# Reading mutations at the interface of a minibinder and a SKP1-like protein

The target was a SKP1-like protein from Acer: MSTSRKITLKCSDGEALEVDEAVVLESQMIKKIIKDDCADNGILLPEVTSKILYKIIEYCKKHVESPKSNDCATGAVGDDLKAWDAEFVKVDQDTLFDLILAVNCLNIKSLLDLTCQTVLGLTDGKTFEELVKWYNIKVDLEK

The starting design was a 71-residue minibinder: MSLEEELLRLVREAIRNGGYDLEEVARRFGPNGSVVAYFVERLRERAPRRDPETIIEVAETFVRHFIAFLQ

Computed backbone of the complex, before any changes:
């Protein structure tokens, strides 16, 4: 069936995105708002920038289009999705944490799991001193 | 108390009290505490005005993934 409904998402930086309803239903938060018939004036995302939302929508589009289905391409659909996810999270650390915060807000469990796993991979085998130095974390010991 | 319970308690105390010594956390809890402390500090750096309960929720999710990762 044709895509019929667009949902407007209003970002913290003042930008608004129109996204197909089917894509944003990957977010359990947005799904609930739509179910409660509260999406007519757009959905305000006060803690999500347009930059991060574009990236989240990219993930949701890929995962809506590539589910369990009988893909007419090769039989490697599951491996392609895993490879795609691996490339998707090759982002700088600031973007990774911004994604974590945003996907928690949007309640997109699969993406939250993926991003948390990615942080775990980055921290594996590192001491606290290495984590601070490597990731340029400001430590304020006076406070 | 299990490691999971200790780390969840660390997260809640660190964020709700608004002031914890990250180096003391790392010293008291060792490498596991260091990973969690790093995660919390990065969250706070990226979202310094975010509601503390939201930061706790995210950090608790990370702790659960961390515990599963150690299995």
């Amino acid at each position: 069936m044709s895509t019929s409904r667009k949902i407007t998402l209003k970002c913290s930086d003042g930008e608004a995105l129109e996204v197909d309803e089917a894509v944003v239903l990957e977010s359990q938060m947005i799904k609930k708002i739509i179910k409660d018939d509260c999406a007519d004036n757009g959905i305000l995302l006060p803690e999500v920038t347009s930059k991060i939302l574009y990236k989240i929508i990219e993930y949701c589009k890929k995962h809506v289009e590539s589910p369990k289905s009988n893909d007419c391409a090769t039989g490697a659909v599951g491996d392609d999705l895993k490879a795609w996810d691996a490339e998707f999270v090759k982002v700088d650390q600031d973007t990774l944490f911004d994604l974590i915060l945003a996907v928690n807000c949007l309640n997109i469990k699969s993406l939250l799991d993926l991003t948390c796993q990615t942080v775990l991979g980055l921290t594996d085998g590192k001491t606290f001193e290495e984590l601070v130095k490597w990731y340029n974390i400001k430590v304020d010991l006076e406070k | 108390m299990s490691l999971e319970e200790e780390l969840l308690r660390l997260v809640r105390e660190a964020i709700r009290n608004g002031g914890y010594d990250l180096e003391e956390v790392a010293r008291r809890f060792g490498p596991n505490g260091s990973v969690v402390a790093y995660f919390v500090e990065r969250l706070r750096e990226r979202a310094p005005r975010r509601d503390p309960e939201t930061i706790i929720e995210v950090a608790e999710t990370f702790v659960r993934h961390f515990i599963a990762f150690l299995q």

The site was mostly helical. Binder helices 3 and 4 covered a hydrophobic surface including target F97, L101, V119 and L120, bordered by the acidic target residues D94, D98, D113 and D124. Binder helix 2 lay against target F128.

All structures and binding outcomes here were predicted by computer, not measured. Each variant was made from the current lead, the best design up to that point, and compared with it. Mutations always refer to the binder, and target residues are marked as such.

## Variant 1: S34N, Y38W, R46D, E57K

In the starting design, S34 touched target F128, while Y38 hydrogen-bonded to target Q93 and lay among target F97, T123, Y135 and I137. R46 formed salt bridges with target D94 and D98, and E57 hydrogen-bonded to target N104.

Predicted affinity fell sharply. The binder shifted, with N34 moving to target L131 and W38 toward target I100 and V119. D46 lost the salt bridges, and K57 found no stable partner. Facing an acidic patch with aspartate was probably costly, though the mutations were not separated.

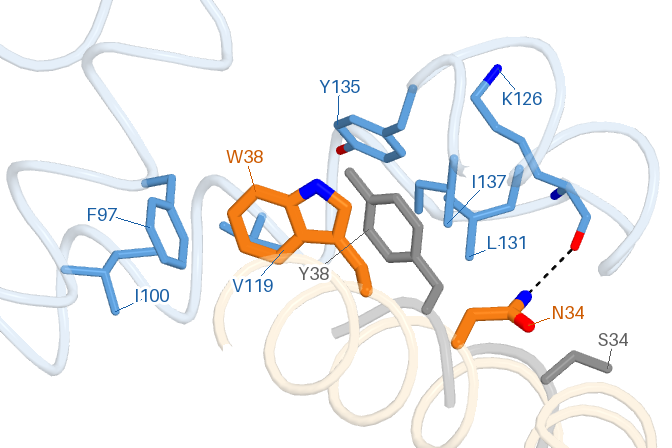
Y38W and S34N near target F97, L131 and Y135, with old side chains gray, new ones orange and target residues blue. These views use one predicted model apiece and draw its polar contacts as dashes; the discussion ignores those that don't recur across predictions.

## Variant 2: E41L, V58K, H65K, F66E

E41 grazed target I137, and V58 rested against target N104. H65 hydrogen-bonded to target D113, and F66 covered target L120.

The model judged this variant far less likely to bind and could not place it reliably. With no contacts to read, one can only suspect that charges at the formerly hydrophobic positions 58 and 66 were hard to bury.

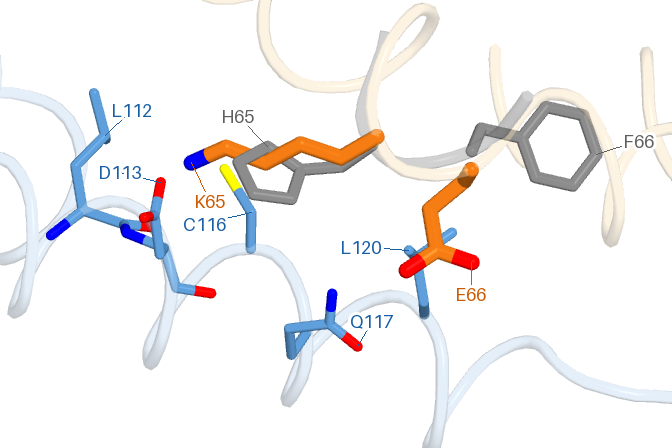
H65K and F66E, overlaid on the lead's pose, near target D113, Q117 and L120.

## Variant 3: A26R, V35E, Y38M, F69R

A26 touched target F128, and V35 touched target T123. Y38 bridged target Q93 and the surface around target Y135, while F69 lay over target L120 and D124.

Predicted affinity rose, and this variant became the current lead, carrying all four mutations forward. M38 settled among target F128, L131, V132, Y135 and I137, a pocket that plausibly suited a flexible, nonpolar chain. R69 kept the phenylalanine's neighbours and added a salt bridge to target D124, plus hydrogen bonds to target T123 and the target L120 backbone. R26 stayed against target F128, and E35 met target L131. No single mutation could be credited.

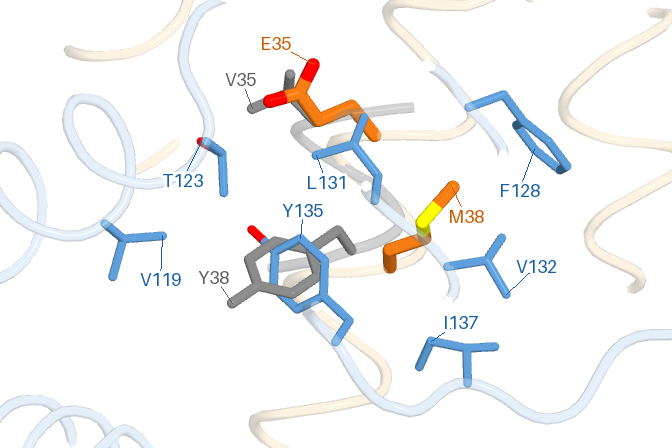
Y38M and V35E beside target T123, F128, L131 and Y135.

## Variant 4: L22S, R26E, R42G, F62M

L22 and R26 both leaned on target F128. R42 hydrogen-bonded to target Q93, paired with target D94 and lay along target F97 and Y135. F62 sat against target C116, V119 and L120.

This combination ranked far lower. S22 and M62 kept their neighbours, but E26 only brushed target F128, and G42 surrendered the arginine's polar bonds. Glycine may also have weakened helix 3.

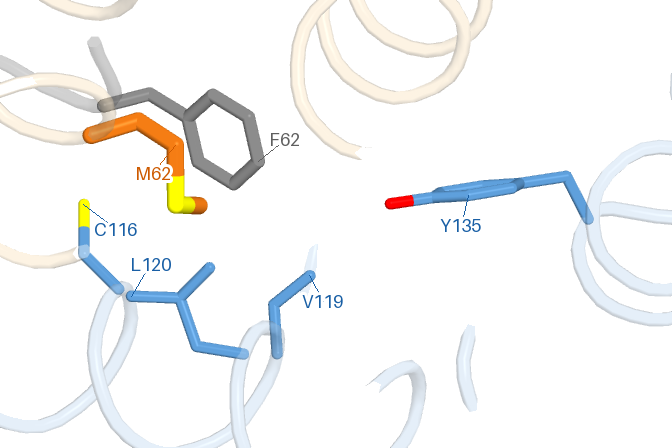
F62M with target C116, V119, L120 and Y135.

## Variant 5: S34T, E35Q, L43M, E57N

S34 touched target F128, E35 touched target L131, and L43 nestled against target F97 and L101. E57 hydrogen-bonded to target N104.

Binding was predicted to weaken, although each new residue kept the old partners. Elsewhere, binder R50 lost its salt bridge to target E47, and binder F39 left target F97. Those indirect losses may have mattered, but the mutated residues' own contacts did not explain the result.

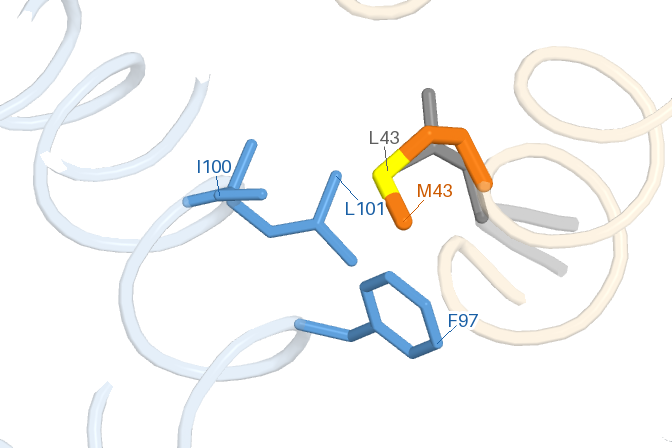
L43M beside target F97, I100 and L101.

## Variant 6: R42T, R50Y, F62Y, R69W

R42, R50 and R69 formed salt bridges with target D94, E47 and D124, respectively. F62 occupied the patch at target C116, V119 and L120.

The variant ranked below the current lead. T42 still touched target F97 and Y135, Y50 reached target L101 and C105, Y62 stayed in place, and W69 covered target L120 and D124. The arginines' salt bridges were gone, however, and the added aromatic surface apparently did not compensate.

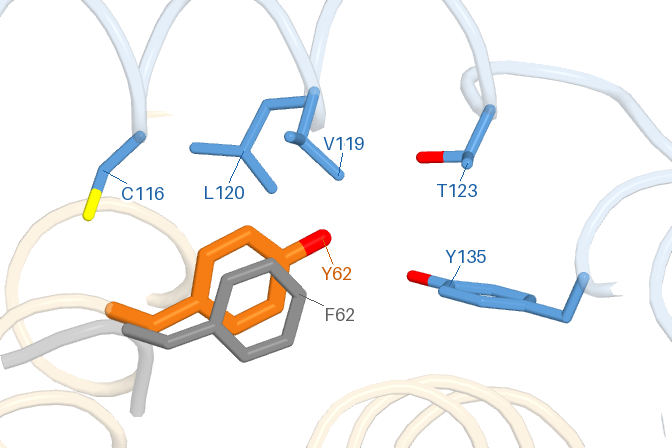
F62Y among target C116, V119, L120 and T123.

## Variant 7: E35L, M38L, F39L, V58D

E35 touched target L131, and M38 filled the adjoining pocket. F39 lay against target F97, I100, V119 and Y135, and V58 against target N104.

Modelled affinity dropped steeply, and no dependable pose emerged. Reshaping adjacent hydrophobic residues while placing a charge at 58 may have spoiled the fit, but the cause could not be traced.

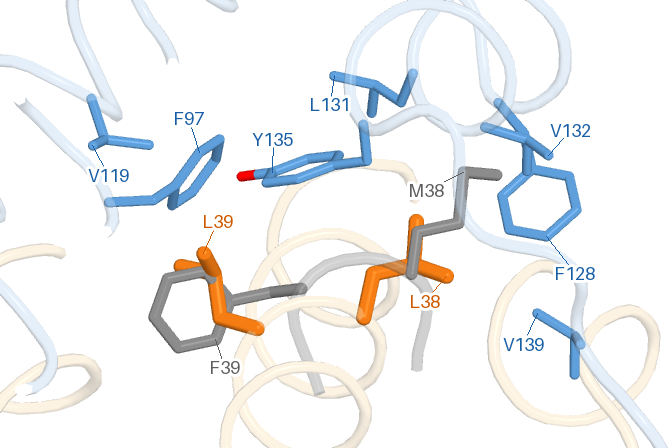
M38L and F39L with target F97, V119, L131 and Y135.

## Variant 8: E23F, A37F

Neither E23, in helix 2, nor A37, in helix 3, made lasting contact with the target.

By the model, this pair made binding more likely, and both mutations passed into the new lead. F23 reached target F128 and V139, plausibly extending the hydrophobic interface. F37 stayed off the target, so any contribution from it was presumably indirect. Binder P31 now touched target F128, and binder E35 gained a hydrogen bond to target Y135, while binder R69 lost its salt bridge to target D124.

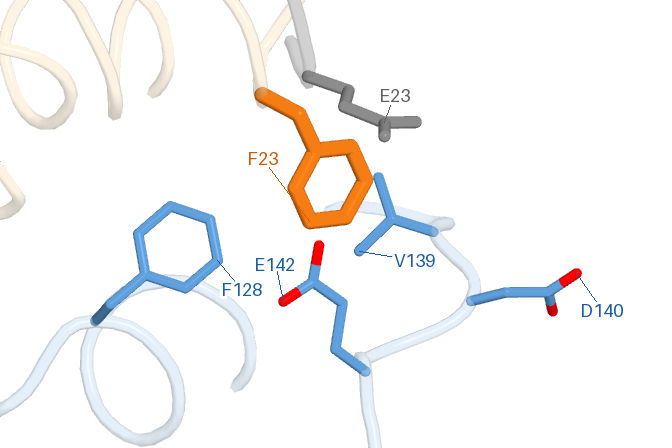
E23F near target F128, V139 and D140.

## Variant 9: R26F, E35V

R26 rested on target F128. E35 hydrogen-bonded to target T123 and Y135 and also touched target L131.

Predicted affinity declined. F26 met target F128, but binder F23 lost that contact, perhaps crowded out by the new ring. V35 remained beside target T123 and L131, yet had no polar group with which to keep the hydrogen bonds.

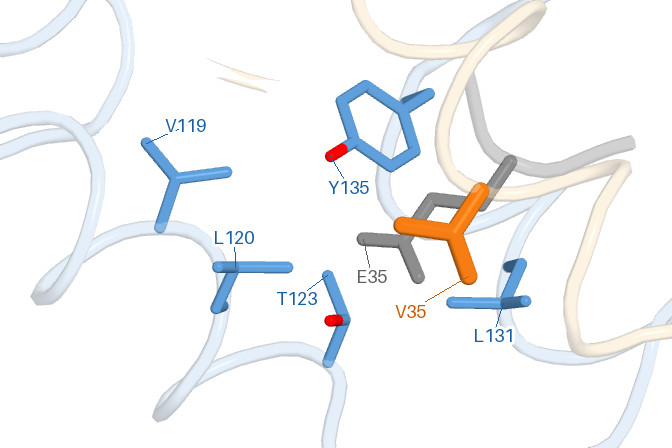
E35V beside target T123, L131 and Y135.

## Variant 10: E35V, M38Y

These mutations restored two starting residues. In the lead, E35 bonded to target T123 and Y135, and M38 sat in the pocket lined by target F128, L131, V132, Y135 and I137.

The reversion ranked far lower. V35 touched only target T123. Y38 regained its hydrogen bond to target Q93 but lost target F128, L131 and V132. Since E35V had cost less in variant 9, albeit with a different companion, filling this pocket seemed to matter more than that bond.

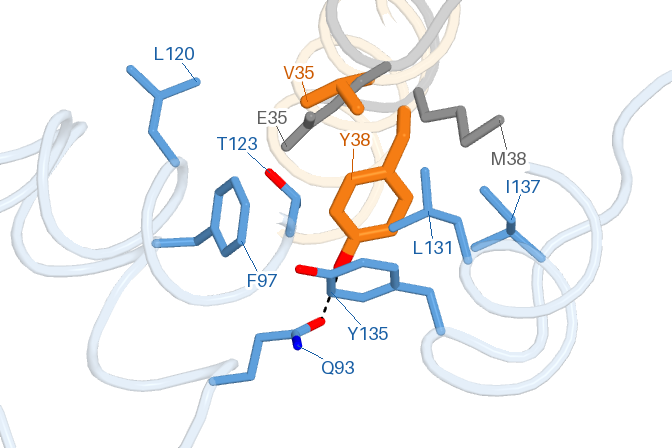
M38Y and E35V near target Q93, T123, L131 and Y135.

## Variant 11: M38H, R42E, R50H, F62L

M38 held the pocket by target V132, and F62 the patch by target V119. R42 and R50 paired with target D94 and E47.

The model found binding much less likely. The binder shifted, and although H38 and E42 hydrogen-bonded to target Q93 and Y135, H50 bonded to target E47, and L62 added target I100, both salt bridges disappeared. The new hydrogen bonds were probably a poor exchange for charge pairing and a filled pocket.

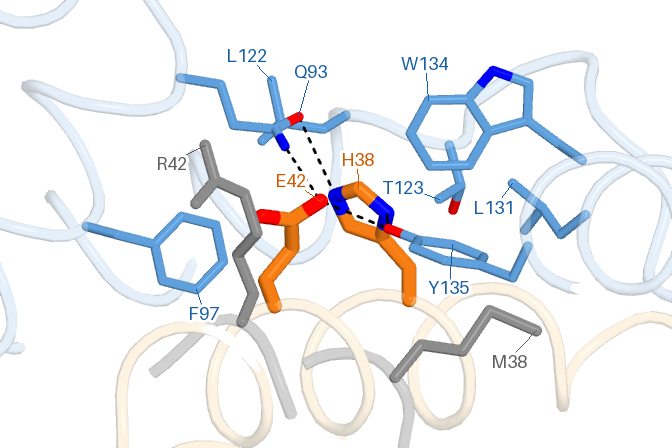
M38H and R42E with target Q93, F97, L131 and Y135.

## Variant 12: M38S, E57L

M38 reached in among target F128, L131 and V132, while E57 hydrogen-bonded to target N104.

Expected affinity fell a long way, and the model settled on no trustworthy pose. Serine was likely too small and polar for the pocket, and a leucine side chain could not have kept the hydrogen bond.

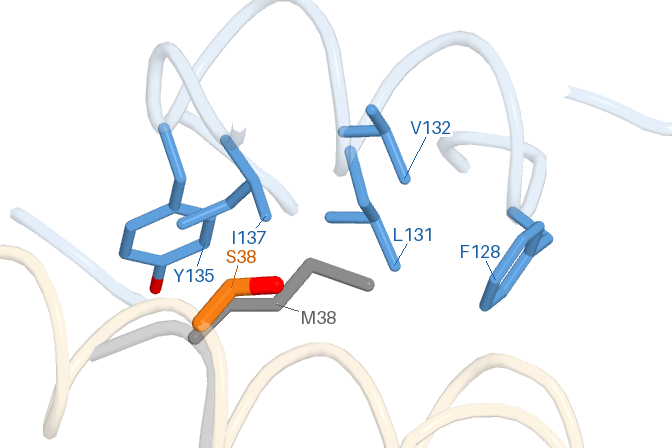
M38S, overlaid on the lead's pose, near target F128, L131, V132 and Y135.

## Variant 13: P31E, F39L, R42A, F62M

P31 touched target F128, and R42 bonded to target Q93 and D94. F39 spanned target F97, I100, V119 and Y135, and F62 met target C116, V119 and L120.

This variant ranked lower. E31 and M62 kept their partners, but L39 no longer reached target I100 or V119, and A42 retained only target F97. The smaller side chains probably left the middle of the interface less well filled and less well bonded.

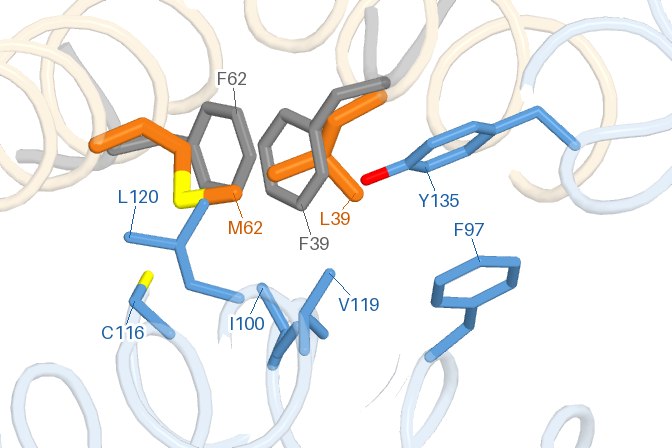
F62M and F39L among target F97, I100, V119 and L120.

## Variant 14: M38I, R69K

M38 extended as far as target V132. R69 hydrogen-bonded to target T123 and the target L120 backbone.

A large loss of affinity was predicted. I38 kept most of the pocket but missed target V132, and binder E35 lost its bond to target Y135. K69 kept the backbone bond and traded target T123 for a salt bridge with target D124. Branched isoleucine may have lacked methionine's reach, though this pair alone could not assign the loss.

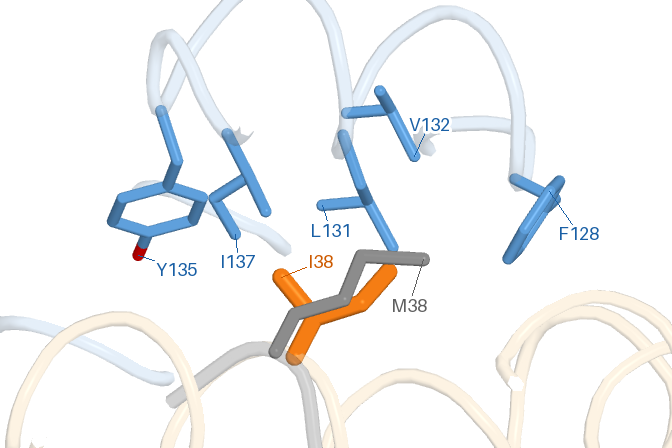
M38I with target F128, L131, V132, Y135 and I137.

## Variant 15: E35F, F66A

E35 linked target T123 and Y135 through hydrogen bonds, and F66 lay over target L120.

The variant fell far down the ranking. F35 touched only target L131, and binder R69 also lost its bond to target T123. A66 still met target L120, but with much less side chain. Lost hydrogen bonds and thinner hydrophobic cover could both have contributed.

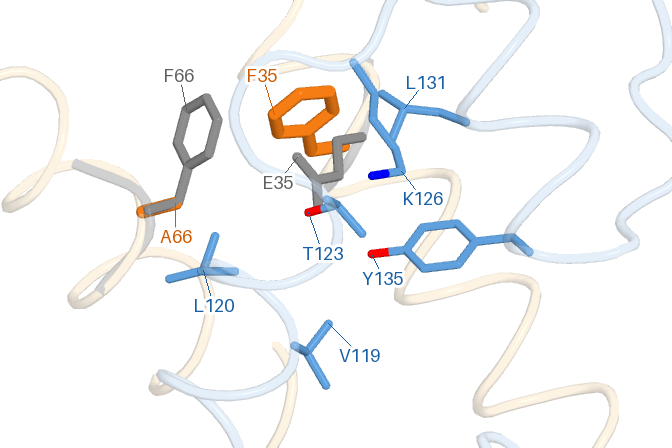
E35F and F66A near target L120, T123, L131 and Y135.

## Variant 16: F23M, R69K

F23 contacted target F128 and V139, while R69 bonded to target T123 and the target L120 backbone.

Predicted affinity was essentially unchanged, and the lead was retained. M23 held target F128 but not V139. K69 again paired with target D124, and binder R26 gained a salt bridge to target E129, perhaps offsetting the losses. Because R69K was tolerated here, M38I became the likelier cause of the drop in variant 14.

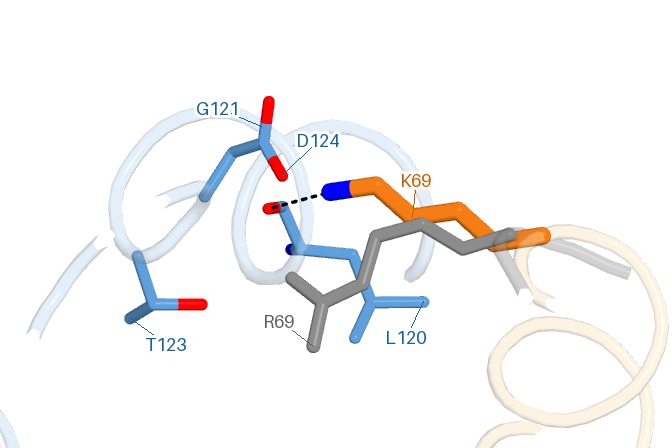
R69K beside target L120, T123 and D124.

## Variant 17: R26K, S34N, F39L, A47D

R26 leaned on target F128, which S34 only skimmed. F39 covered the surface from target F97 to Y135, and binder A47, in a loop, touched target L101.

Binding became far less likely by the model. K26 paired with target E129 and N34 met target F128, but L39 lost target I100 and Y135, and D47 left target L101. Poorer hydrophobic cover probably outweighed the new salt bridge.

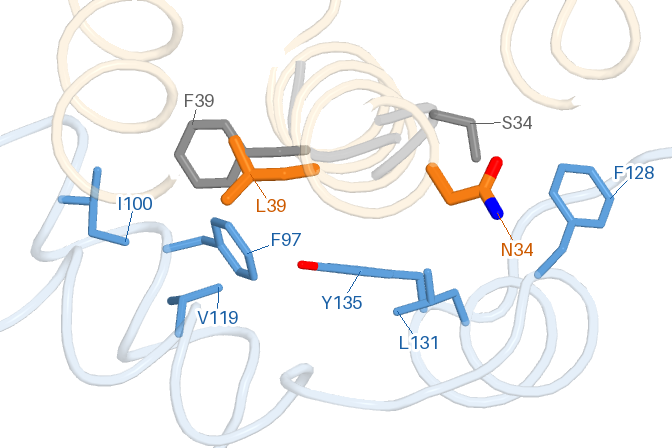
F39L and S34N with target F97, I100, F128 and Y135.

## Variant 18: E35F, H65D

E35 hydrogen-bonded to target T123 and Y135, and H65 to target D113 and Q117.

Predicted affinity was much reduced. F35 lay against target L120, T123 and L131 without hydrogen bonds. D65 lost the histidine's bonds and put a negative charge next to target D113, where repulsion was likely.

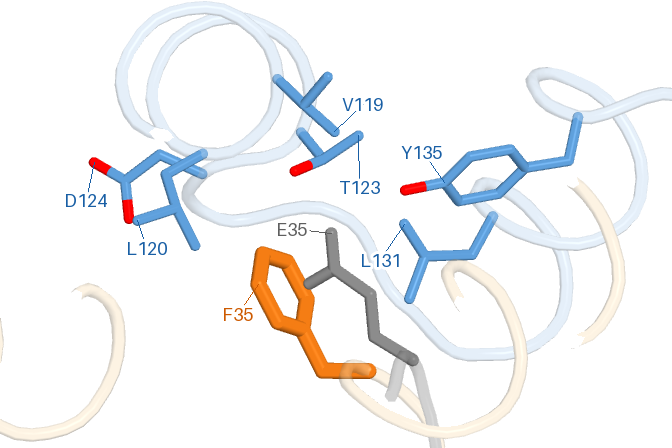
E35F among target L120, T123, L131 and Y135.

## The final design

The best design overall was variant 8: MSLEEELLRLVREAIRNGGYDLFEVRRRFGPNGSEVFMFVERLRERAPRRDPETIIEVAETFVRHFIARLQ

It carried E23F, A26R, V35E, A37F, Y38M and F69R. It ranked far above the starting design, and its interface was predicted with confidence.

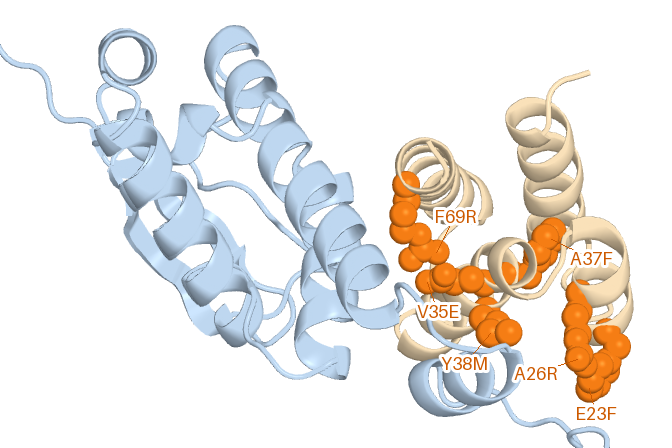
The final complex, with the target pale blue, the binder pale orange and side chains that differ from the start as orange spheres.

## What this target wants from a binder

Every variant combined mutations, so these preferences are inferences. The predictions favored a well-filled hydrophobic centre, above all methionine at binder position 38 for the pocket of target F128, L131, V132, Y135 and I137. The best design also kept F39 and L43 against target F97, and F62 and F66 over target L120. Binder L22 and a large nonpolar residue at 23, phenylalanine or methionine, extended the cover over target F128.

Around that centre, the predictions favored matched polar partners: binder E35 for target T123 and Y135, E57 for target N104, and H65 for target D113 and Q117. The target's acidic border suited arginine at binder positions 42, 46 and 50, and arginine or lysine at 69.

The model disfavored variants that put acids at binder positions 42, 46 or 65, or charges at the nonpolar positions 47, 58 and 66. It also disfavored those that shrank F39 or F66, removed the hydrogen-bonding group at 35, or replaced M38, even with another hydrophobic residue.